The starting design was a nanobody set against ribosome-binding factor A from an unclassified Chloroflexota bacterium.

Target: MATTRRQKRIGELLKEELGILLLREARDPRLVGVTVTEVEISPDLGHARVFISLIGDEAERAGALEALDHASGFLRRQLAGRLDLRRVPRLSFHFDESMERGQRILSILHQIEQAHEDEET

Starting design: QVKLEESGGGLVQAGGSLRLSCAASGSTIRNYRMGWFRQAPGKEREFVADIPPSDGGAYYADSVKGRFTIYRDNYKNTVYLQMNSLKPEDTAVYYCNADDAEENPEYWGQGTQVTVSS

Folding the sequences together gives this model.
């Protein structure tokens, strides 16, 4: 199903408001440094897939997702109040894997470069 | 409280098919947004598909669109995921999820393993 202008507009609005809420209202220390990078919304506007980034190890990243899932009801209530919406979409949280993949590729390339330099005689 | 129990996972060859089931108890799923998520080893959980309680139509991740079909049977209180043309990349634990549009906490099943061999 093609993305509509309404879906895109609401996704950008949610991205902006979630960013503000995480910055101002996040009390869980596991959410410090979490950035919303993208929000994709279903055609019926009932489900928002929220993509995030956080520089940290796997435990810190897992903890951030746990904290966001726990806070989902609170975040929905805050969004409803700020956006004057009767029905705020359910939120699901995911890491932005495009950034992760690029960072992993760079790390692998550095390892290959070091191995070739070590073989130089 | 809604309790969700997934079944139908297993080992299947690439190109094959499986149907996952998610049986709900404790409450009817009629008013829930029902969905499937999956988690492969070493990766974060990702969205697969969901279906609204109303006439919204199913919503799919791009990676499964055209191959997977989600549907519900409110009389059996069960949601299904028909998975066709399976690829090794589909290997994961698949979780059923129920979200109440009235701001109640979402519910999760314990997961069923799907393994797709080349």
């Amino acid at each position: 199903m093609a993305t509509t202008r309404r879906q895109k507009r609401i996704g950008e609005l949610l991205k902006e408001e979630l960013g503000i809420l995480l910055l101002r209202e996040a009390r869980d220390p596991r959410l410090v440094g979490v950035t919303v990078t993208e929000v994709e919304i279903s055609p019926d506007l009932g489900h928002a897939r929220v993509f995030i980034s956080l520089i940290g190890d796997e435990a810190e990243r897992a903890g951030a997702l746990e904290a966001l899932d726990h806070a989902s009801g609170f975040l929905r209530r805050q969004l409803a109040g700020r956006l004057d919406l009767r029905r705020v979409p359910r939120l699901s949280f995911h890491f932005d894997e495009s950034m992760e993949r690029g960072q992993r590729i760079l790390s692998i390339l550095h390892q290959i470069e070091q191995a070739h330099e070590d073989e130089e005689t | 409280q809604v309790k969700l129990e997934e079944s139908g996972g297993g080992l299947v060859q690439a190109g094959g098919s499986l149907r996952l089931s998610c049986a709900a108890s404790g409450s009817t799923i009629r008013n829930y947004r029902m969905g499937w998520f999956r988690q492969a080893p070493g990766k974060e959980r990702e969205f697969v598909a969901d279906i609204p309680p109303s006439d919204g139509g199913a919503y799919y991740a791009d990676s499964v669109k055209g191959r997977f079909t989600i549907y519900r049977d409110n009389y059996k209180n069960t949601v299904y995921l028909q998975m066709n043309s399976l690829k090794p990349e589909d290997t994961a634990v698949y979780y059923c999820n129920a979200d109440d549009a009235e701001e109640n906490p979402e519910y999760w099943g314990q997961g069923t393993q799907v393994t797709v061999s080349s």

All structures and outcomes here were predicted computationally, and none was checked by experiment. Residues are numbered sequentially along each chain, not by an antibody scheme.

Binder R33, in CDR1, paired with target D44, while D50 and Y59 in CDR2 met the target's loop and strand from S42 to R49. In CDR3, N97, D99 and E106 gathered around target R90. The framework took part too: F37 lay against target R90 and S92, F47 against H47 and R49, and E44 against L65 and F95, while R45 paired with target D69.

The first candidate was R33K+Y59F. Besides pairing with target D44, R33 had touched G46, H47 and R90; Y59 had rested on target S42, P43 and R49, hydrogen-bonding to the last. This binder was predicted to bind far more weakly than the parent sequence, meaning the best design so far. It had no reliable pose. Even conservative substitutions remove hydrogen-bonding groups, and either loss may have mattered.

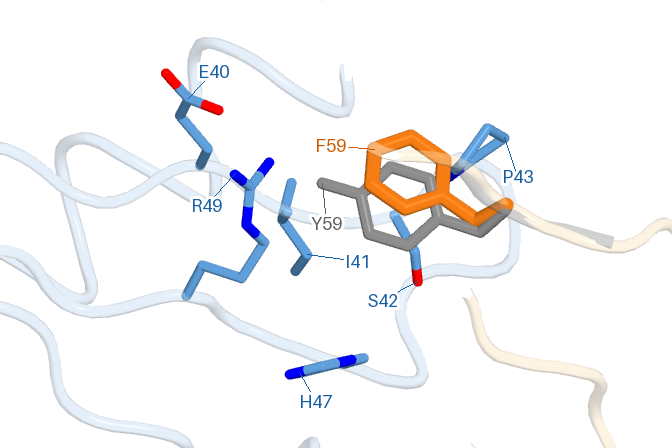
Y59F overlaid on the parent's pose near target S42, P43 and R49, with the old side chain gray, the new one orange and target residues blue. In every panel, a dashed line is a polar contact in that particular model; the text goes by what most predictions agree on, which may be fewer bonds.

D100E+P105E altered CDR3, where D100 had grazed target R76 and P105 had no lasting contact. The pair was predicted to improve binding and was carried forward. Neither glutamate held the target steadily, although binder P52 now touched target D44. The contacts offered little explanation.

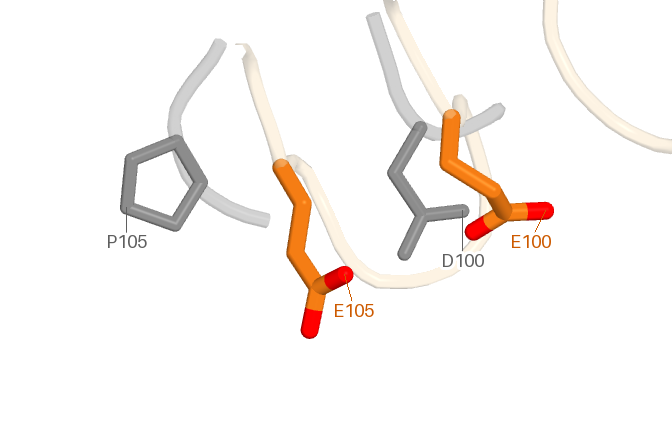
D100E+P105E, with no target residue near enough to draw.

A101S+E106M replaced an alanine that brushed target R76 and R87 and a glutamate salt-bridged to R90. Once both were in the sequence, predicted affinity was far lower. No dependable pose emerged, plausibly because methionine could not replace the polar contact with R90.

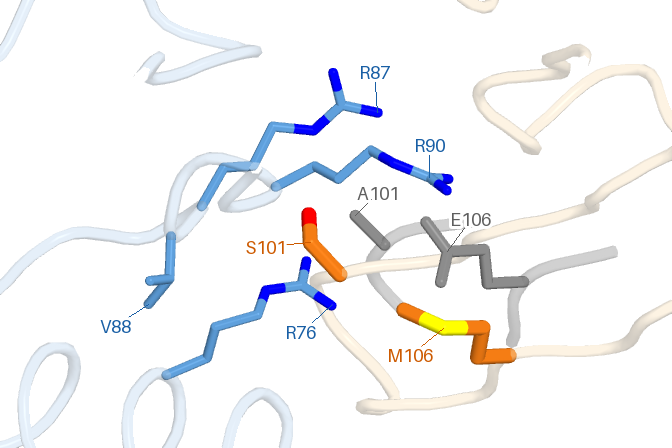
A101S+E106M beside target R76, R87, V88 and R90.

Y59D+E106Q changed the tyrosine on target S42, P43 and R49, along with the same partner of R90. Computed affinity worsened sharply, and the binder's placement became uncertain. Losing the ring, the charge or both could have been responsible.

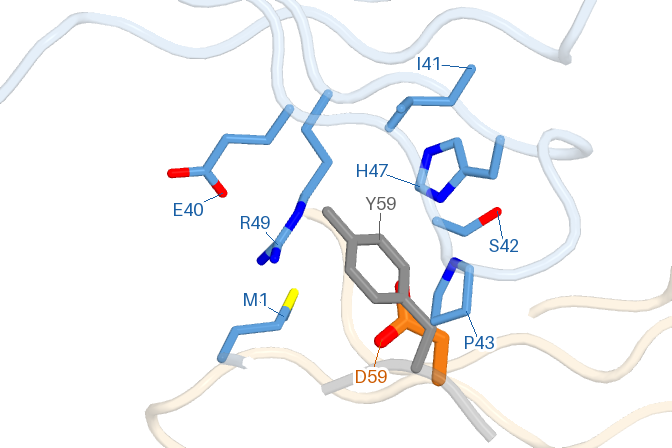
Y59D near target S42, P43 and R49.

N97V replaced an asparagine hydrogen-bonded to target R90. Modelled binding under this substitution was severely impaired, with no trustworthy pose. Valine's side chain cannot hydrogen-bond, which suggested that R90 needed a polar partner here.

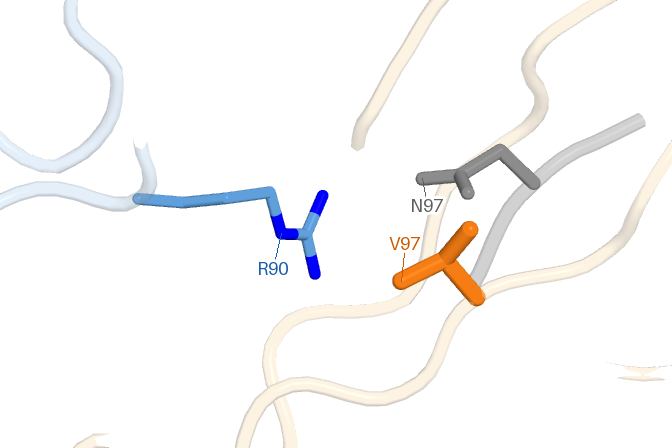
N97V next to target R90.

Y59H changed only the tyrosine lying across target S42, P43 and R49. With it, binding was expected to be much poorer. The binder could not be placed reliably; perhaps the smaller ring could not reproduce tyrosine's packing and its hydrogen bond to R49.

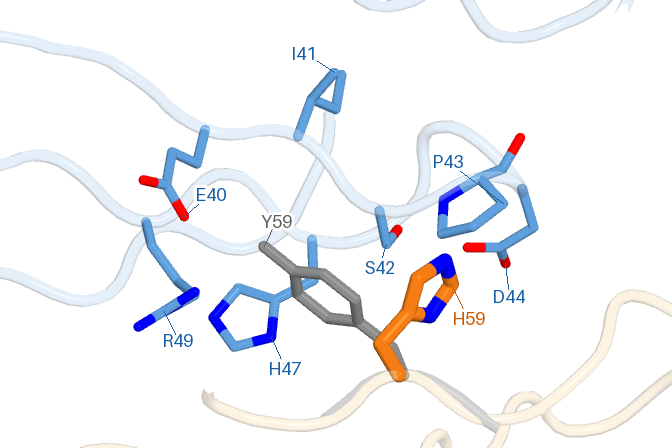
Y59H overlaid on the parent's pose near target S42, P43 and R49.

R33Q+Y59R altered the binder's partners for target D44 and R49. This candidate was predicted to bind far more weakly than the parent sequence, and its pose was unresolved. Glutamine gave up a salt bridge, while the new arginine may have repelled R49.

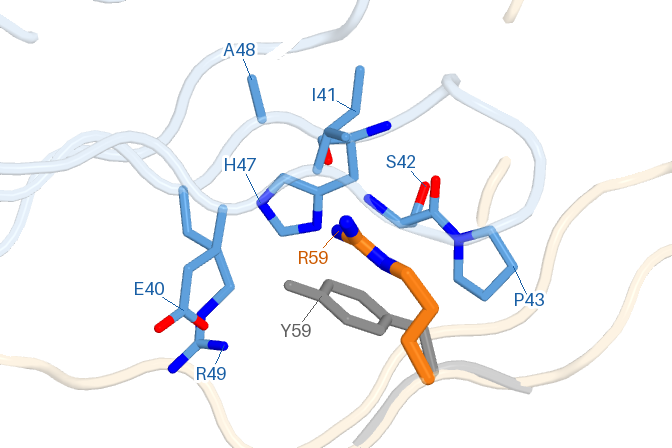
Y59R overlaid on the parent's pose near target P43, H47 and R49.

R33K+D50L changed two neighbours of target H47: R33 had leaned on it while pairing with D44, and D50 had hydrogen-bonded to it. The pair was predicted to impair binding greatly. No convincing pose remained, possibly because the polar network around H47 was disrupted.

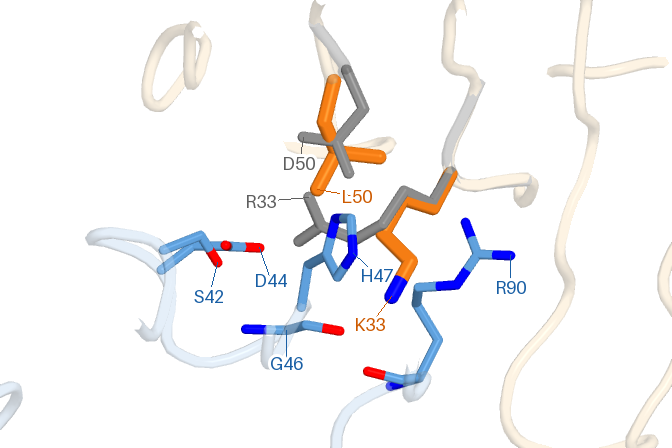
R33K+D50L overlaid on the parent's pose near target D44, G46 and H47.

N104Y replaced a CDR3 asparagine hydrogen-bonded to target R76. Once it was in the sequence, expected affinity was higher, and this became the parent sequence. The tyrosine lay against target R76, R77 and V88. Arginine offers a flat group and an aliphatic stem for rings to rest on, and that broader contact apparently outweighed the hydrogen bond.

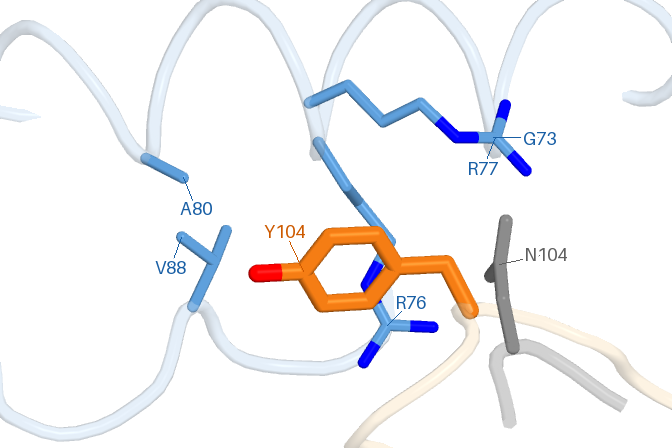
N104Y among target R76, R77 and V88.

A101I+Y104N enlarged the alanine skimming target R76 and R87 and removed the ring from R76, R77 and V88. Predicted affinity worsened greatly. N104 regained its hydrogen bond to R76, while I101 only grazed R87. Losing the ring likely explained part of the drop, and isoleucine may have added to it.

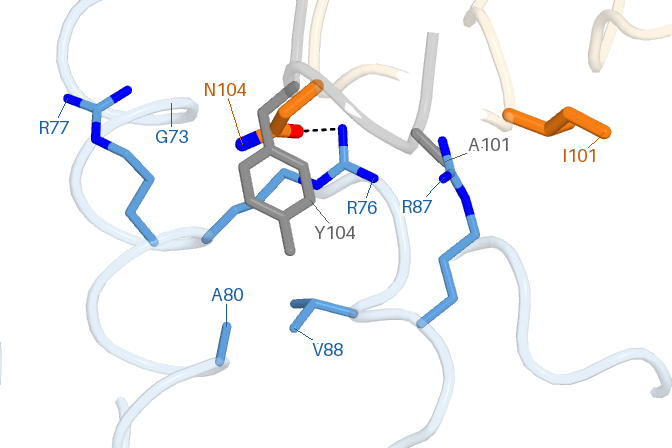
A101I+Y104N near target R76, R77, R87 and V88.

G56Y+D99A changed a glycine with no regular contact and an aspartate that paired with target R76 and touched R90. Computed binding was badly impaired. Y56 found no steady partner, A99 kept only the R90 contact, and binder Y104 left target V88. The missing R76 salt bridge seemed the likeliest cause, despite a new one between binder E44 and target R61.

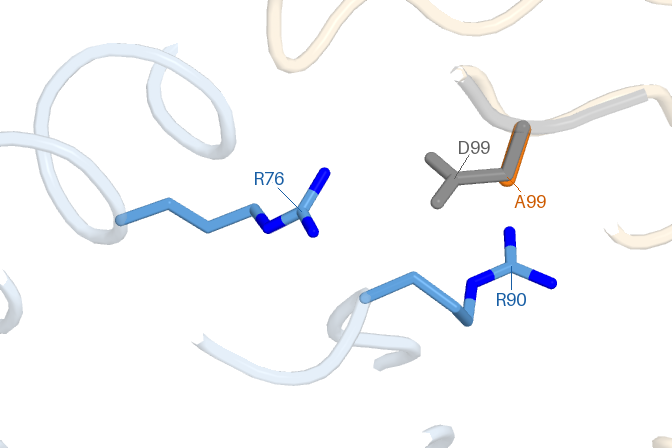
D99A beside target R76 and R90.

E102D shortened a side chain salt-bridged to target R87. With this substitution, binding was expected to be comparable, and the parent sequence stayed. Aspartate kept the bridge, suggesting that either length could reach.

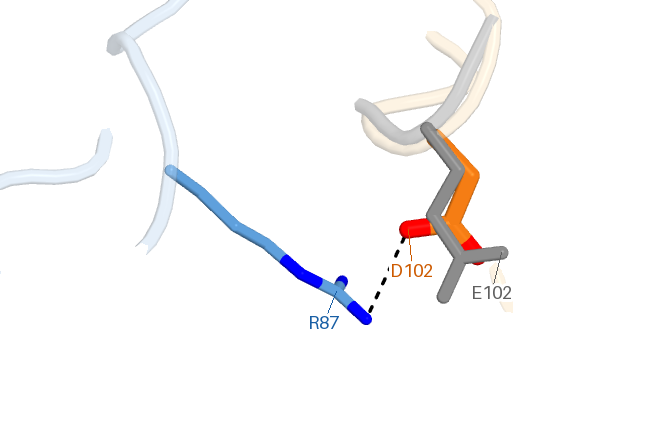
E102D next to target R87.

R33N+D99N neutralized the residues paired with target D44 and R76. This binder was predicted to bind far more weakly than the parent sequence and had no credible pose. The lost salt bridges were a plausible cause, though their effects could not be separated.

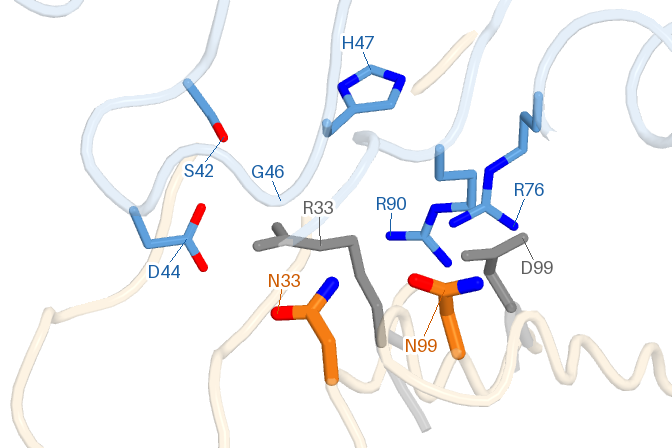
R33N+D99N near target D44, R76 and R90.

G56A+N97F changed the glycine that lacked a steady contact and the asparagine bonded to target R90. Together they were predicted to impair binding severely. The pose was uncertain, which, as with valine, fitted a need for polarity at binder position 97.

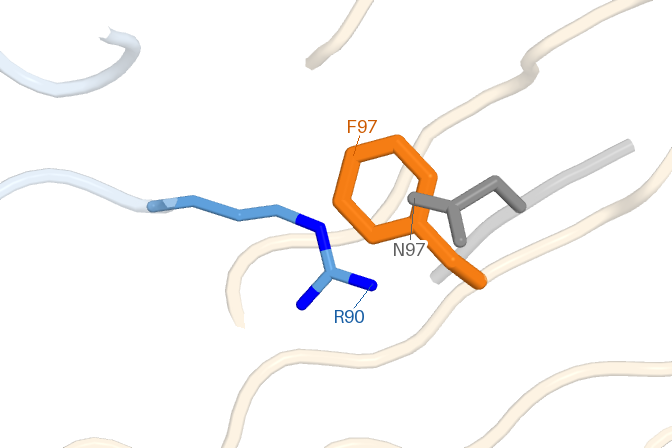
N97F beside target R90.

N97D+E100D put a charge on that same partner of R90 and restored aspartate where E100 had no lasting contact. Once both were present, predicted affinity was higher, and both entered the parent sequence. D97 formed a salt bridge with target R90, binder E106 now also rested against R90, and D100 brushed target R76. Binder E44 also no longer sat near the target's like-charged E100. The new bridge was an appealing explanation, but N97D was never tried alone.

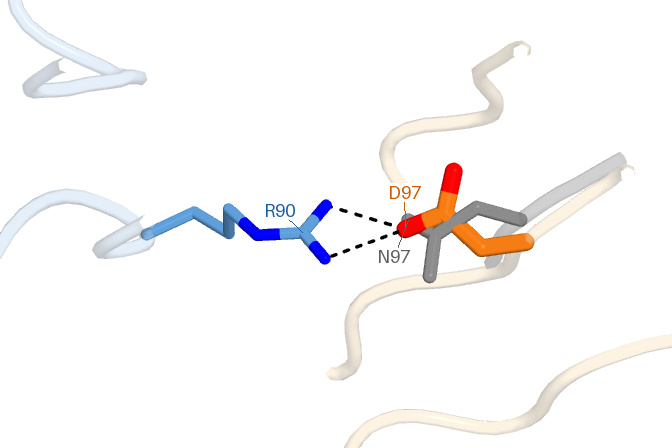
N97D beside target R90.

Y59L put an aliphatic side chain in place of the ring on target S42, P43 and R49. Modelled affinity worsened markedly. Leucine touched only S42, so hydrophobicity alone apparently could not replace tyrosine's reach and hydrogen bond.

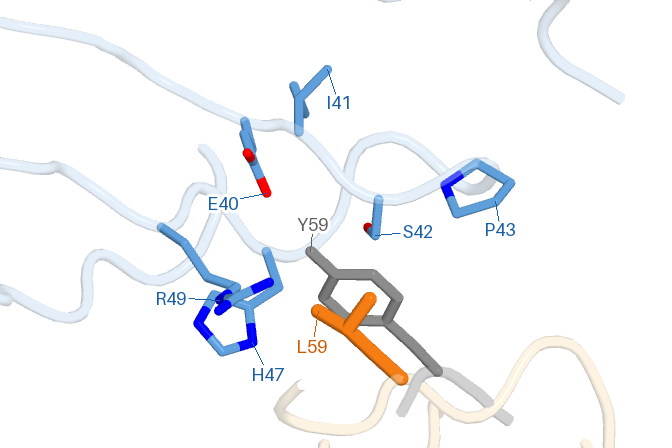
Y59L near target S42, P43 and R49.

P52S+E106N replaced a proline in light contact with target D44 and the glutamate paired with R90. Predicted binding was roughly preserved, and the parent sequence was kept. S52 hydrogen-bonded to D44 and N106 to R90. Either a neutral partner sufficed with D97 present, or the serine offset a loss.

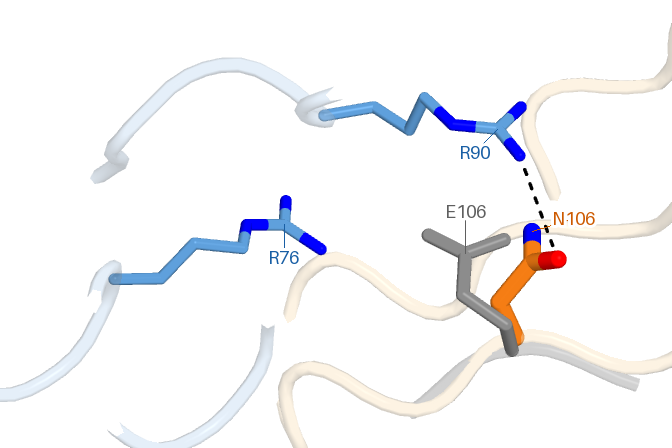
E106N near target R76 and R90.

Y104F removed the hydroxyl from the ring on target R76, R77 and V88. Binding was expected to be comparable, and the substitution was not kept. Phenylalanine retained those contacts and added target A80, while binder E44 paired with target R61. The ring, more than the hydroxyl, seemed to matter.

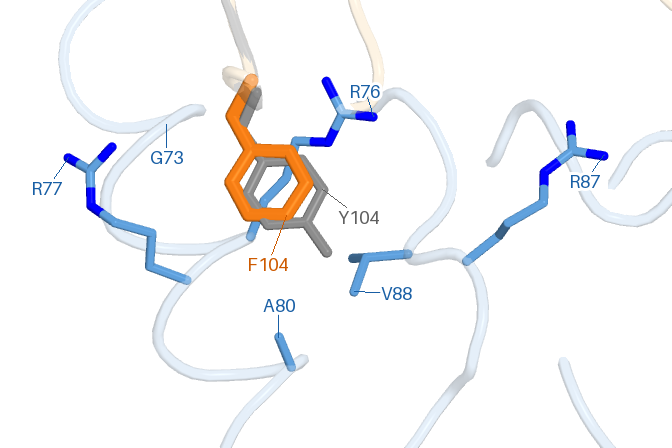
Y104F among target R76, R77, A80 and V88.

D97L+Y104F combined that ring change with replacement of the aspartate bridged to target R90. This binder was predicted to bind far more weakly than the parent sequence. L97 merely rested against R90, and packing was lost between binder E106 and R90 and between binder E44 and target F95. Since Y104F alone had changed little, the evidence pointed to D97L and its lost polar contact.

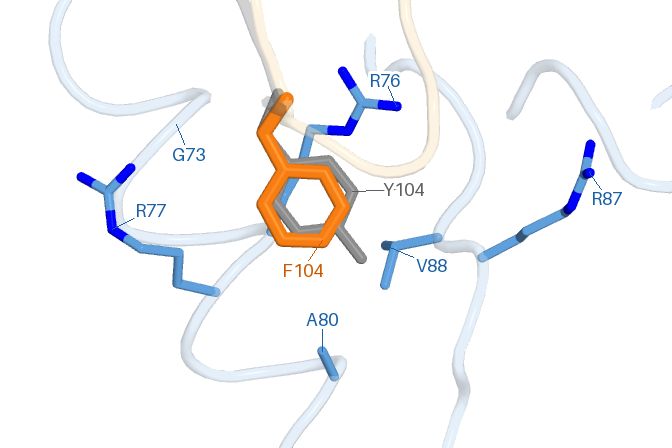
Y104F in this candidate, near target R76, R77, A80 and V88.

The best design overall carried N97D+N104Y+P105E, position 100 having returned to aspartate. It was predicted to bind far better than the starting design, with a confidently modelled interface.

Final design: QVKLEESGGGLVQAGGSLRLSCAASGSTIRNYRMGWFRQAPGKEREFVADIPPSDGGAYYADSVKGRFTIYRDNYKNTVYLQMNSLKPEDTAVYYCDADDAEEYEEYWGQGTQVTVSS

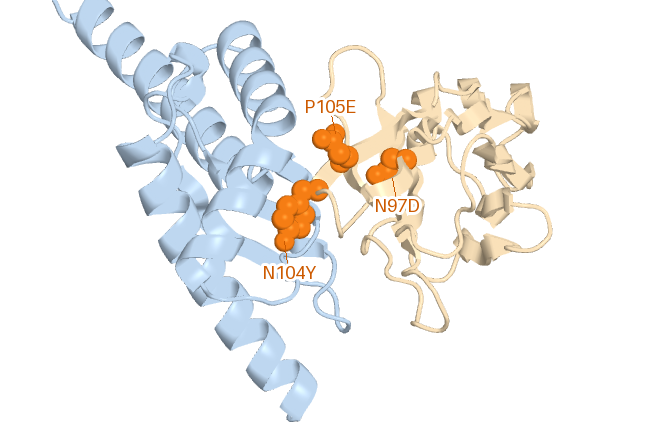
The final complex, with the target pale blue, the binder pale orange and side chains that differ from the start as orange spheres.

Taken together, the predictions favored an acidic CDR3 facing the target's arginines: D97 and E106 at R90, D99 at R76, and either acid at position 102 for R87. They also favored tyrosine or phenylalanine at binder position 104, against target R76, R77 and V88. Asparagine was tolerated at 106 alongside P52S, and E105 had no clear role.

Elsewhere, they favored keeping binder Y59 across target S42, P43 and R49, R33 against target D44, and D50 against target H47, although R33 and D50 were only ever changed together with another position. Framework residues F37, E44, R45 and F47 completed the interface but were never varied. The changes to avoid, by these predictions, were hydrophobic residues at 97, replacement of Y59 and, less certainly, disturbing the salt bridges of R33 and D99.